Scientist: The target is a bacterial DUF732 domain-containing protein: MAFLSLGFAAGDAAAQQRVTVRLQPVVYQGTNSSVISLVQSTNQLLAQCHNTGTMNVRGAQQIVRSAERLAQTLIARGLEDQDMPAVRDSVQYLWLAQYNCP

The starting nanobody is: QVQLVESGGGVVQTGDSLMLSCTVSGHIGFFLVFGWFRQTPRKQREFVAAILSTGSGAIYGNSVKGRFTVSRDNAKNMVYLRMNSLKPEDTAVYFCAVGRLDIGGVGDSSGYDYWGQGTQVTVSS

Here is the predicted structure of the unmutated complex.
Amino acid sequence: MAFLSLGFAAGDAAAQQRVTVRLQPVVYQGTNSSVISLVQSTNQLLAQCHNTGTMNVRGAQQIVRSAERLAQTLIARGLEDQDMPAVRDSVQYLWLAQYNCP
Amino acid sequence: QVQLVESGGGVVQTGDSLMLSCTVSGHIGFFLVFGWFRQTPRKQREFVAAILSTGSGAIYGNSVKGRFTVSRDNAKNMVYLRMNSLKPEDTAVYFCAVGRLDIGGVGDSSGYDYWGQGTQVTVSS
């Protein structure tokens, strides 16, 4: 499934406050199973948002809470440089998706 | 305990720019939302802008987008609101606020747990 970074800004006068909204899936190439699971769940919601214009807001909030716990664990284990970017991207992409997917 | 202190307000002319600062101290969570709201005597508090604690992910109210920029300095615990092309209707008391991230609730003032005392911005014709 391809995300198009340009498509949503062109056709809907009410849809976008900023062109910087990311429509691409979160990328994670590491091996931490909790991070993999978080990214997979996040990308399912981002794909729902892209394909349908809606998103499970309760599910997104649950992912954010899980990301918060995982971030604390990564910091405690000294792994924040390796895995934290994907955790932060997951939260940020869901945060920005709320514009497009009420 | 969290404290927020706004600064940078003042009297300016139509078309001017102004930057507000918010100093944040204390700690309430890992993923936070920092918001700017404004209040005039006749209206309820209006959402202006918000930014995620990661320093990215800015969201703007419709009346200010394209003119205002919210940003965060992660190292200094500062949140900024740069206001360009100011108009008389931007005259208000501006408040900085912080809350835990709540997807879908960014523009709702009830989602923010701590508030500053406000700084006055007055834009003359």
């Amino acid at each position: 499934m391809a995300f198009l970074s340009l498509g949503f800004a062109a056709g809907d006068a009410a849809a976008q406050q900023r062109v910087t909204v990311r429509l691409q899936p979160v990328v994670y190439q590491g091996t931490n199973s909790s991070v993999i699971s978080l990214v997979q769940s996040t990308n399912q919601l981002l794909a729902q948002c892209h394909n349908t214009g809606t998103m499970n807001v309760r599910g997104a909030q649950q992912i954010v809470r899980s990301a918060e716990r995982l971030a604390q664990t990564l910091i405690a284990r000294g792994l924040e440089d390796q895995d934290m970017p994907a955790v932060r991207d997951s939260v940020q992409y869901l945060w920005l998706a709320q514009y497009n997917c009420p | 305990q969290v404290q927020l202190v706004e600064s940078g307000g003042g009297v300016v002319q139509t078309g001017d720019s102004l930057m507000l600062s918010c100093t944040v101290s204390g700690h309430i969570g890992f993923f936070l939302v920092f918001g700017w709201f404004r209040q005039t005597p006749r209206k309820q508090r209006e959402f202006v802008a918000a930014i995620l604690s990661t320093g990215s992910g800015a969201i703007y109210g419709n009346s200010v987008k394209g003119r205002f920029t919210v940003s965060r300095d992660n190292a200094k615990n500062m949140v900024y609101l740069r206001m360009n092309s100011l108009k008389p209707e931007d005259t208000a008391v501006y408040f900085c606020a912080v809350g835990r991230l709540d997807i879908g609730g960014v523009g709702d003032s009830s989602g923010y747990d701590y508030w500053g005392q406000g700084t006055q911005v007055t834009v003359s014709s």

How does it sit?

Colleague: Against a mostly helical surface. Numbering runs sequentially along each chain. The binder's CDR1 lies by the target's Glu68 and Ala71, CDR2 by Gln92 and Trp95, and CDR3 by Gln61, Val64 and Trp95. Every structure and binding effect here is computed, not measured.

Scientist: Suppose the binder has aspartate in place of Gly57, in CDR2. Does it bind about equally?

Colleague: No, it is predicted to bind better, and becomes the best design so far. Glycine's backbone hydrogen bond to target Trp95 gives way to contact with Leu96, and binder Phe31 gains a backbone hydrogen bond to target Glu68. Having a side chain here probably adds useful contact.

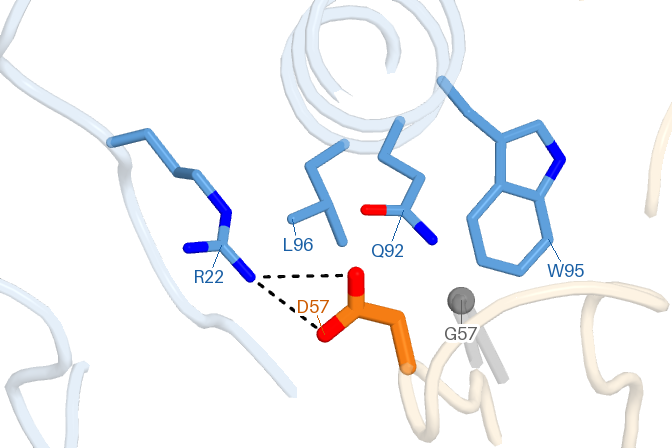
Aspartate in place of Gly57 near target Trp95 and Leu96, with the old side chain gray, the new orange and target residues blue. Only one of the repeated predictions is pictured each time, with dashes for its possible hydrogen bonds; the description keeps to bonds found in a majority of the models.

Scientist: Take tryptophan in place of Phe30 and proline in place of Phe31, in CDR1, with leucine in place of Ile59, in CDR2. Stronger or weaker?

Colleague: Far weaker, as modelled. The pose shifts, tryptophan leaves target Ile75 and Met84 for ground Phe31 covered, and both CDR1 positions lose backbone hydrogen bonds to Glu68. Leucine still meets target Trp95 and Tyr99. That suggests trouble in CDR1, though no change is isolated.

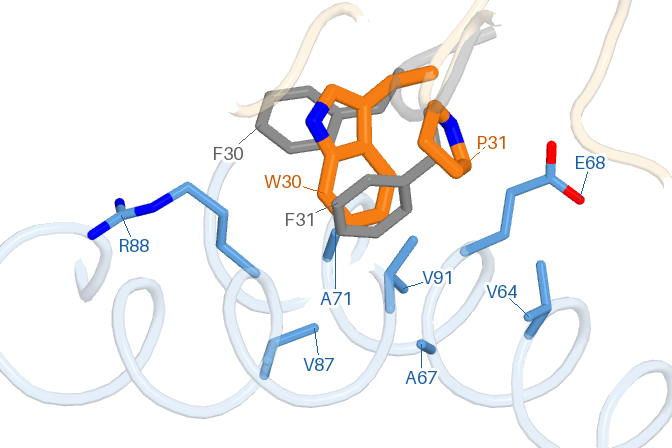
Tryptophan in place of Phe30 and proline in place of Phe31, near target Glu68 and Val91.

Scientist: True or false: valine in place of Leu101, in CDR3, weakens binding.

Colleague: False; predicted binding improves, and valine stays. Both touch target Val64, but valine trades Trp95 for Val91 and makes a backbone hydrogen bond to Gln61. The shorter side chain may seat the loop better.

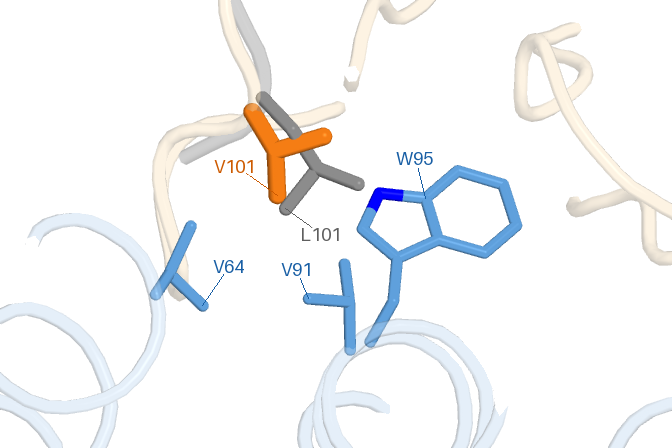
Valine in place of Leu101, near target Val64, Val91 and Trp95.

Scientist: Does proline in place of Ser56, in CDR2, leave binding about equal?

Colleague: Yes, by prediction, so serine remains. Neither residue keeps steady contact with the target.

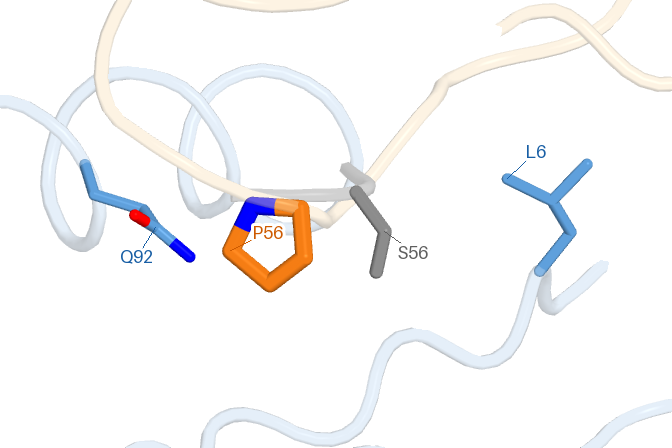
Proline in place of Ser56, near target Leu6 and Gln92.

Scientist: Try histidine in place of Leu52 and glycine in place of Thr54, in CDR2, with leucine in place of Val106, in CDR3. Stronger or weaker?

Colleague: Much weaker, in the prediction. Histidine still meets target Gln92 and Trp95 but is more polar. Glycine loses threonine's hydrogen bonds to Gln92 and most contact with Arg88, while the new leucine exchanges Trp95 for Tyr99. Any of these could contribute.

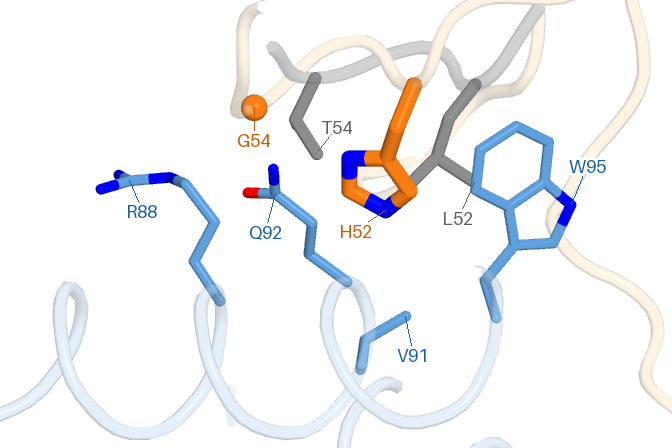
Histidine in place of Leu52 and glycine in place of Thr54, near target Arg88, Gln92 and Trp95.

Scientist: True or false: going back to glycine in place of Asp57 weakens binding.

Colleague: True, as computed. Glycine only grazes target Trp95 and Leu96, which aspartate rests against, and the binder's Phe30 and Phe31 lose backbone hydrogen bonds to target Glu68. Aspartate stays.

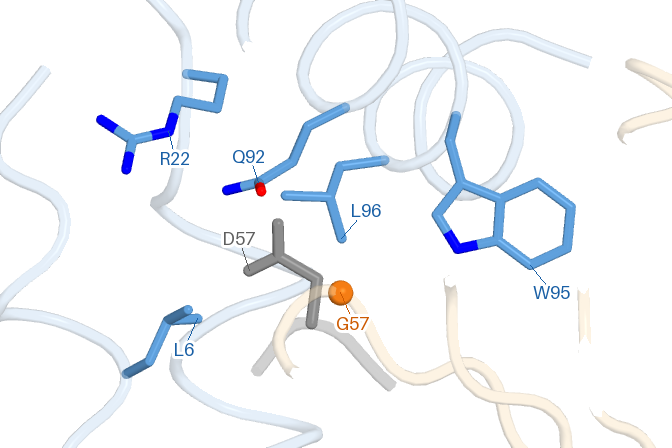
Glycine in place of Asp57, near target Trp95 and Leu96.

Scientist: With lysine in place of Phe30, is binding about the same?

Colleague: No, it is expected to be worse. Phenylalanine covers target Ala71, Ile75 and Met84 and hydrogen-bonds through its backbone to Glu68; lysine keeps only Ile75. A flexible, charged chain probably suits this greasy patch poorly.

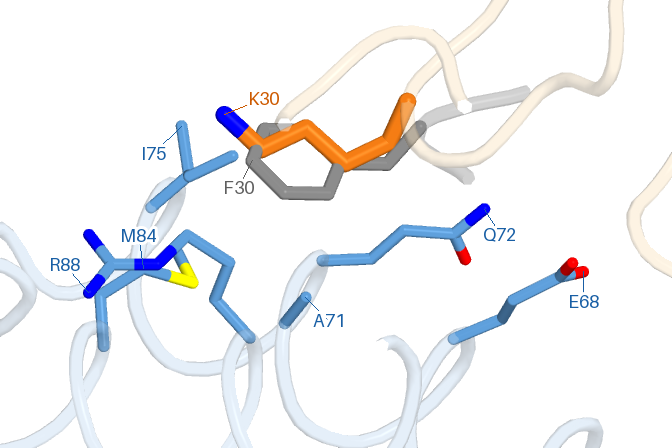
Lysine in place of Phe30, near target Ala71, Ile75 and Met84.

Scientist: Consider alanine in place of Leu32, in CDR1, with phenylalanine in place of Ile103 and glutamate in place of Gly107, in CDR3. Stronger or weaker?

Colleague: Predicted stronger, and all three carry forward. Phenylalanine keeps isoleucine's contacts with target Ala60, Gln61, Val64 and Leu94, trading Trp95 for Gln98. Binder Asp102 now supplies the backbone hydrogen bond to Gln61. Position 32 has no steady contact either way, and glutamate merely brushes target Tyr99. The ring is a plausible cause, but isn't isolated.

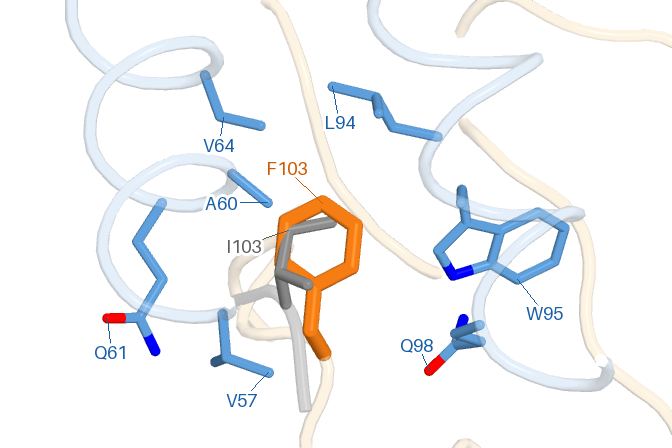
Phenylalanine in place of Ile103, near target Ala60, Val64, Leu94 and Gln98.

Scientist: True or false: glycine in place of Leu52, leucine in place of Ile59 and proline in place of Phe103 together weaken binding.

Colleague: True, and the predicted loss is large. The complex has no reliable placement, so new contacts can't be read. Removing Leu52 and Phe103 plausibly strips hydrophobic contact from both CDR2 and CDR3.

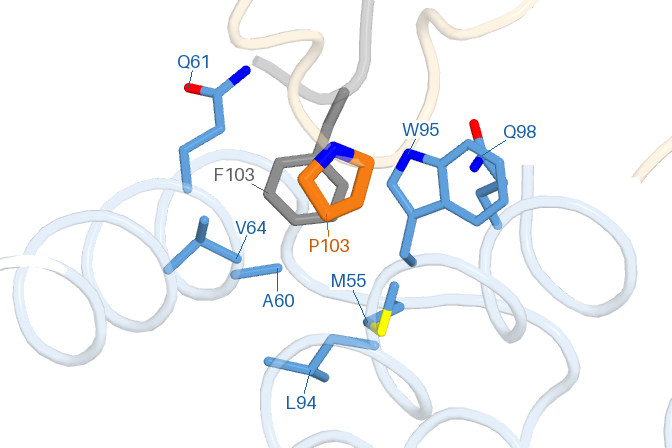
Proline in place of Phe103, near target Ala60, Val64 and Leu94.

Scientist: Does glutamate in place of Asp57 bind about equally?

Colleague: Yes, as modelled, so aspartate remains. Glutamate keeps target Leu96 and adds a backbone hydrogen bond to Gln92 without evident gain. Either acidic side chain seems to serve.

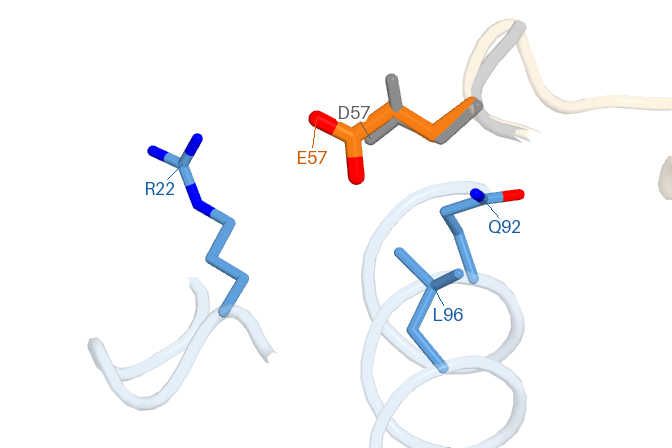
Glutamate in place of Asp57, near target Gln92 and Leu96.

Scientist: Alanine in place of Gly104, in CDR3: stronger or weaker?

Colleague: Neither; the prediction is comparable, and glycine remains. Both only skim target Gln98, so the added methyl has little to touch.

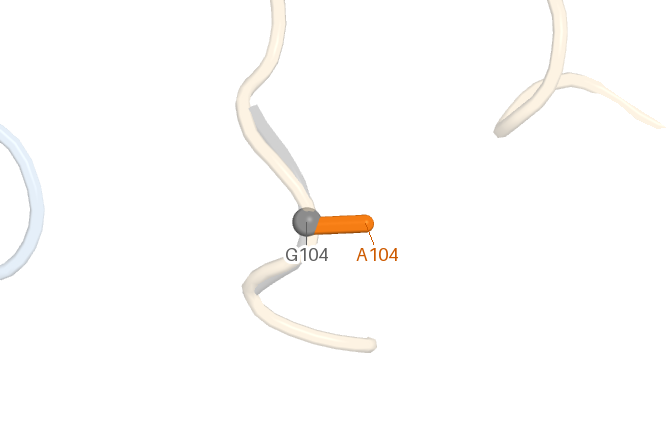
Alanine in place of Gly104, with no target residue close enough to draw.

Scientist: True or false: binding weakens with tyrosine in place of Phe30, serine in place of Val33, also in CDR1, and tyrosine in place of Gly105, in CDR3.

Colleague: False; it is predicted to bind about as well, and none is kept. Tyr30 preserves phenylalanine's contacts and adds a hydrogen bond to target Arg88. Serine loses most of valine's contact with Trp95, and Tyr105 finds no steady partner. Gains and losses may cancel.

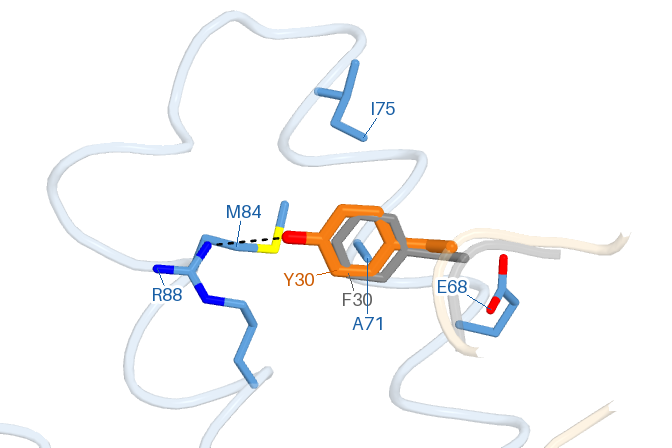
Tyrosine in place of Phe30, near target Ile75, Met84 and Arg88.

Scientist: Is binding about equal with threonine in place of Gly29, in CDR1?

Colleague: No, computed binding is better, and threonine joins the best design so far. It rests against target Glu68, which glycine hardly reaches. It may also steady the loop.

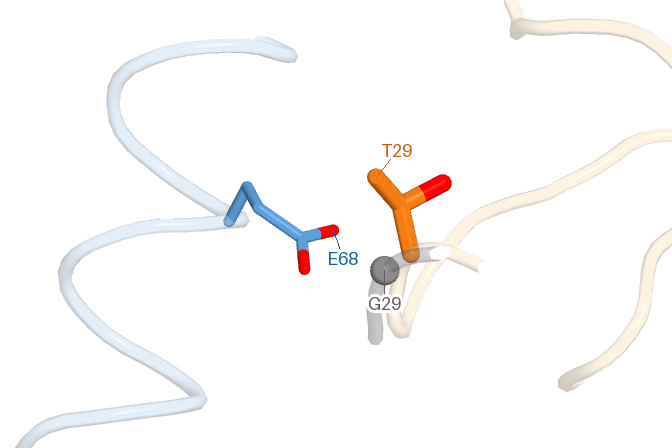
Threonine in place of Gly29, near target Glu68.

Scientist: Would tyrosine in place of Leu52 be stronger or weaker?

Colleague: Far weaker, by prediction. It retains target Val91, Gln92 and Trp95 and even hydrogen-bonds to Gln92's backbone, so its own contacts don't explain the drop. Binder Ala50 loses touch with Trp95, hinting that the ring disturbs the fit.

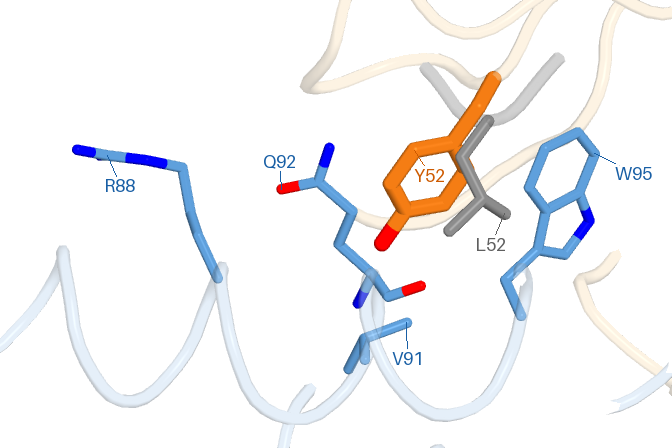
Tyrosine in place of Leu52, near target Val91, Gln92 and Trp95.

Scientist: True or false: glutamate in place of Phe31 weakens binding.

Colleague: True, greatly so in the model. Phenylalanine spans target Ala67, Glu68, Val87, Arg88 and Val91; glutamate keeps only Val91, and the binder's Thr29 and Phe30 lose contacts too. Losing the ring probably hurts, and a charge near target Glu68 may add to that.

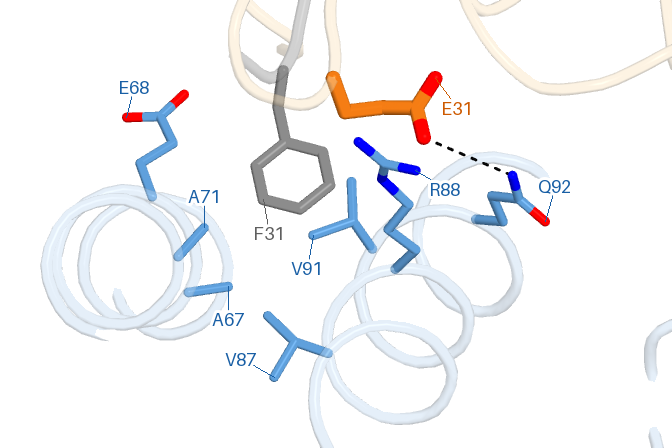
Glutamate in place of Phe31, near target Glu68, Val87 and Val91.

Scientist: Take valine in place of Leu52, valine in place of Ile59 and leucine in place of Phe103. About equal?

Colleague: No, predicted binding is far worse. Val52 loses target Val91 and Gln92, and Leu103 loses Met55, Val64 and Leu94, though it gains Trp95. Val59 keeps isoleucine's partners. The smaller side chains probably underfill the interface, but their effects can't be separated.

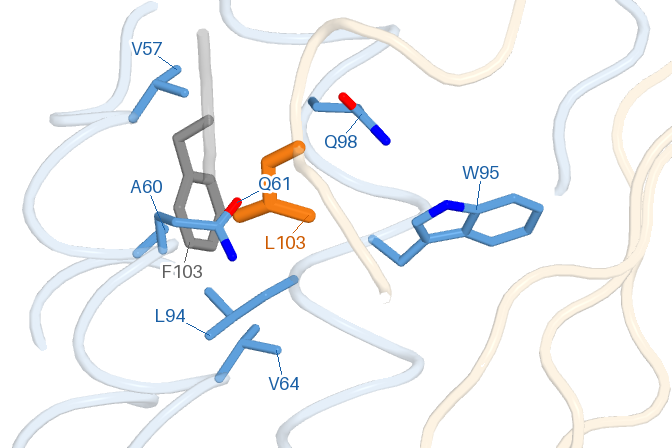
Leucine in place of Phe103, near target Ala60, Val64 and Leu94.

Scientist: Methionine in place of Ala50, in CDR2: stronger or weaker?

Colleague: Weaker, as computed. Both touch target Trp95, but the pose shifts with methionine, suggesting little room for a longer side chain.

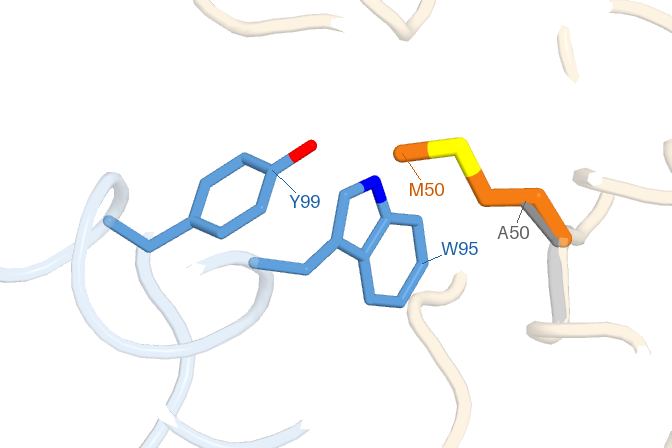
Methionine in place of Ala50 near target Trp95 and Tyr99, with the old binder laid onto the new pose.

Scientist: True or false: isoleucine in place of Phe31 weakens binding.

Colleague: True, and the predicted drop is large. Isoleucine keeps target Ala67, Val91 and the backbone hydrogen bond to Glu68, but misses Val87 and Arg88. Hydrophobicity alone seems insufficient without the ring's reach.

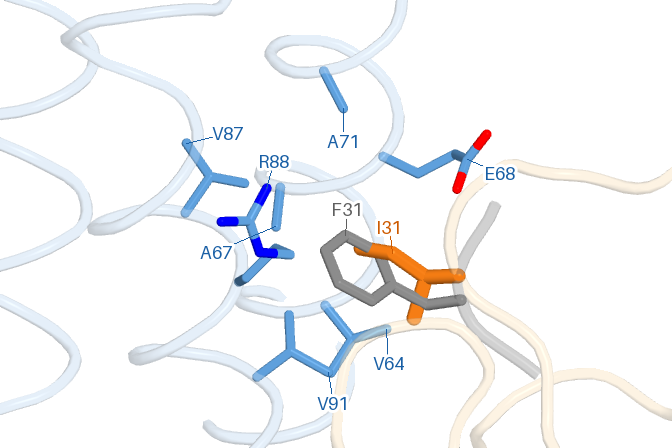
Isoleucine in place of Phe31, near target Glu68, Val87, Arg88 and Val91.

Scientist: Which design is best overall?

Colleague: The one carrying Thr29, Ala32, Asp57, Val101, Phe103 and Glu107. It has a confidently modelled interface and is predicted to bind far better than the start.

Its sequence is: QVQLVESGGGVVQTGDSLMLSCTVSGHITFFAVFGWFRQTPRKQREFVAAILSTGSDAIYGNSVKGRFTVSRDNAKNMVYLRMNSLKPEDTAVYFCAVGRVDFGGVEDSSGYDYWGQGTQVTVSS

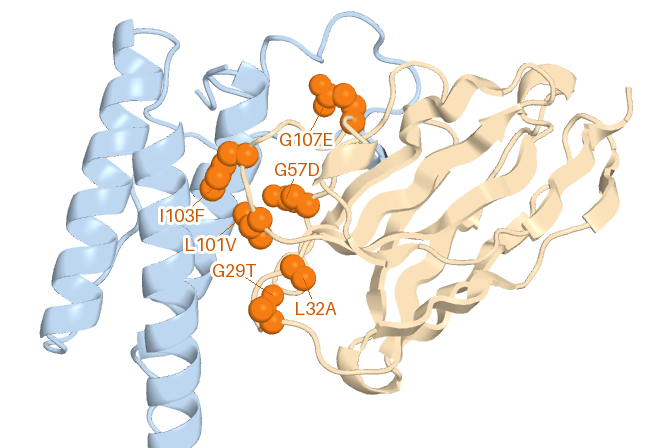
The final complex, target pale blue and binder pale orange, with side chains that differ from the start as orange spheres.

Scientist: What does this target want from a binder?

Colleague: The predictions favor closely fitted hydrophobic side chains. In CDR1, that means an aromatic ring at 30 against target Ile75 and Met84, and phenylalanine at 31 reaching Val87 and Arg88. Both make backbone hydrogen bonds to target Glu68, which threonine at 29 also touches.

In CDR2, they favor alanine at 50 and leucine at 52 against target Trp95, with aspartate or glutamate at 57 beside Leu96. In CDR3, they favor valine at 101 against target Val64 and, on evidence from combined changes only, phenylalanine at 103 by Ala60 and Leu94.

Avoid lysine at 30, glutamate or isoleucine at 31, added bulk at 50 or 52, and glycine at 57. An extra hydrogen bond alone is no assurance of better predicted binding.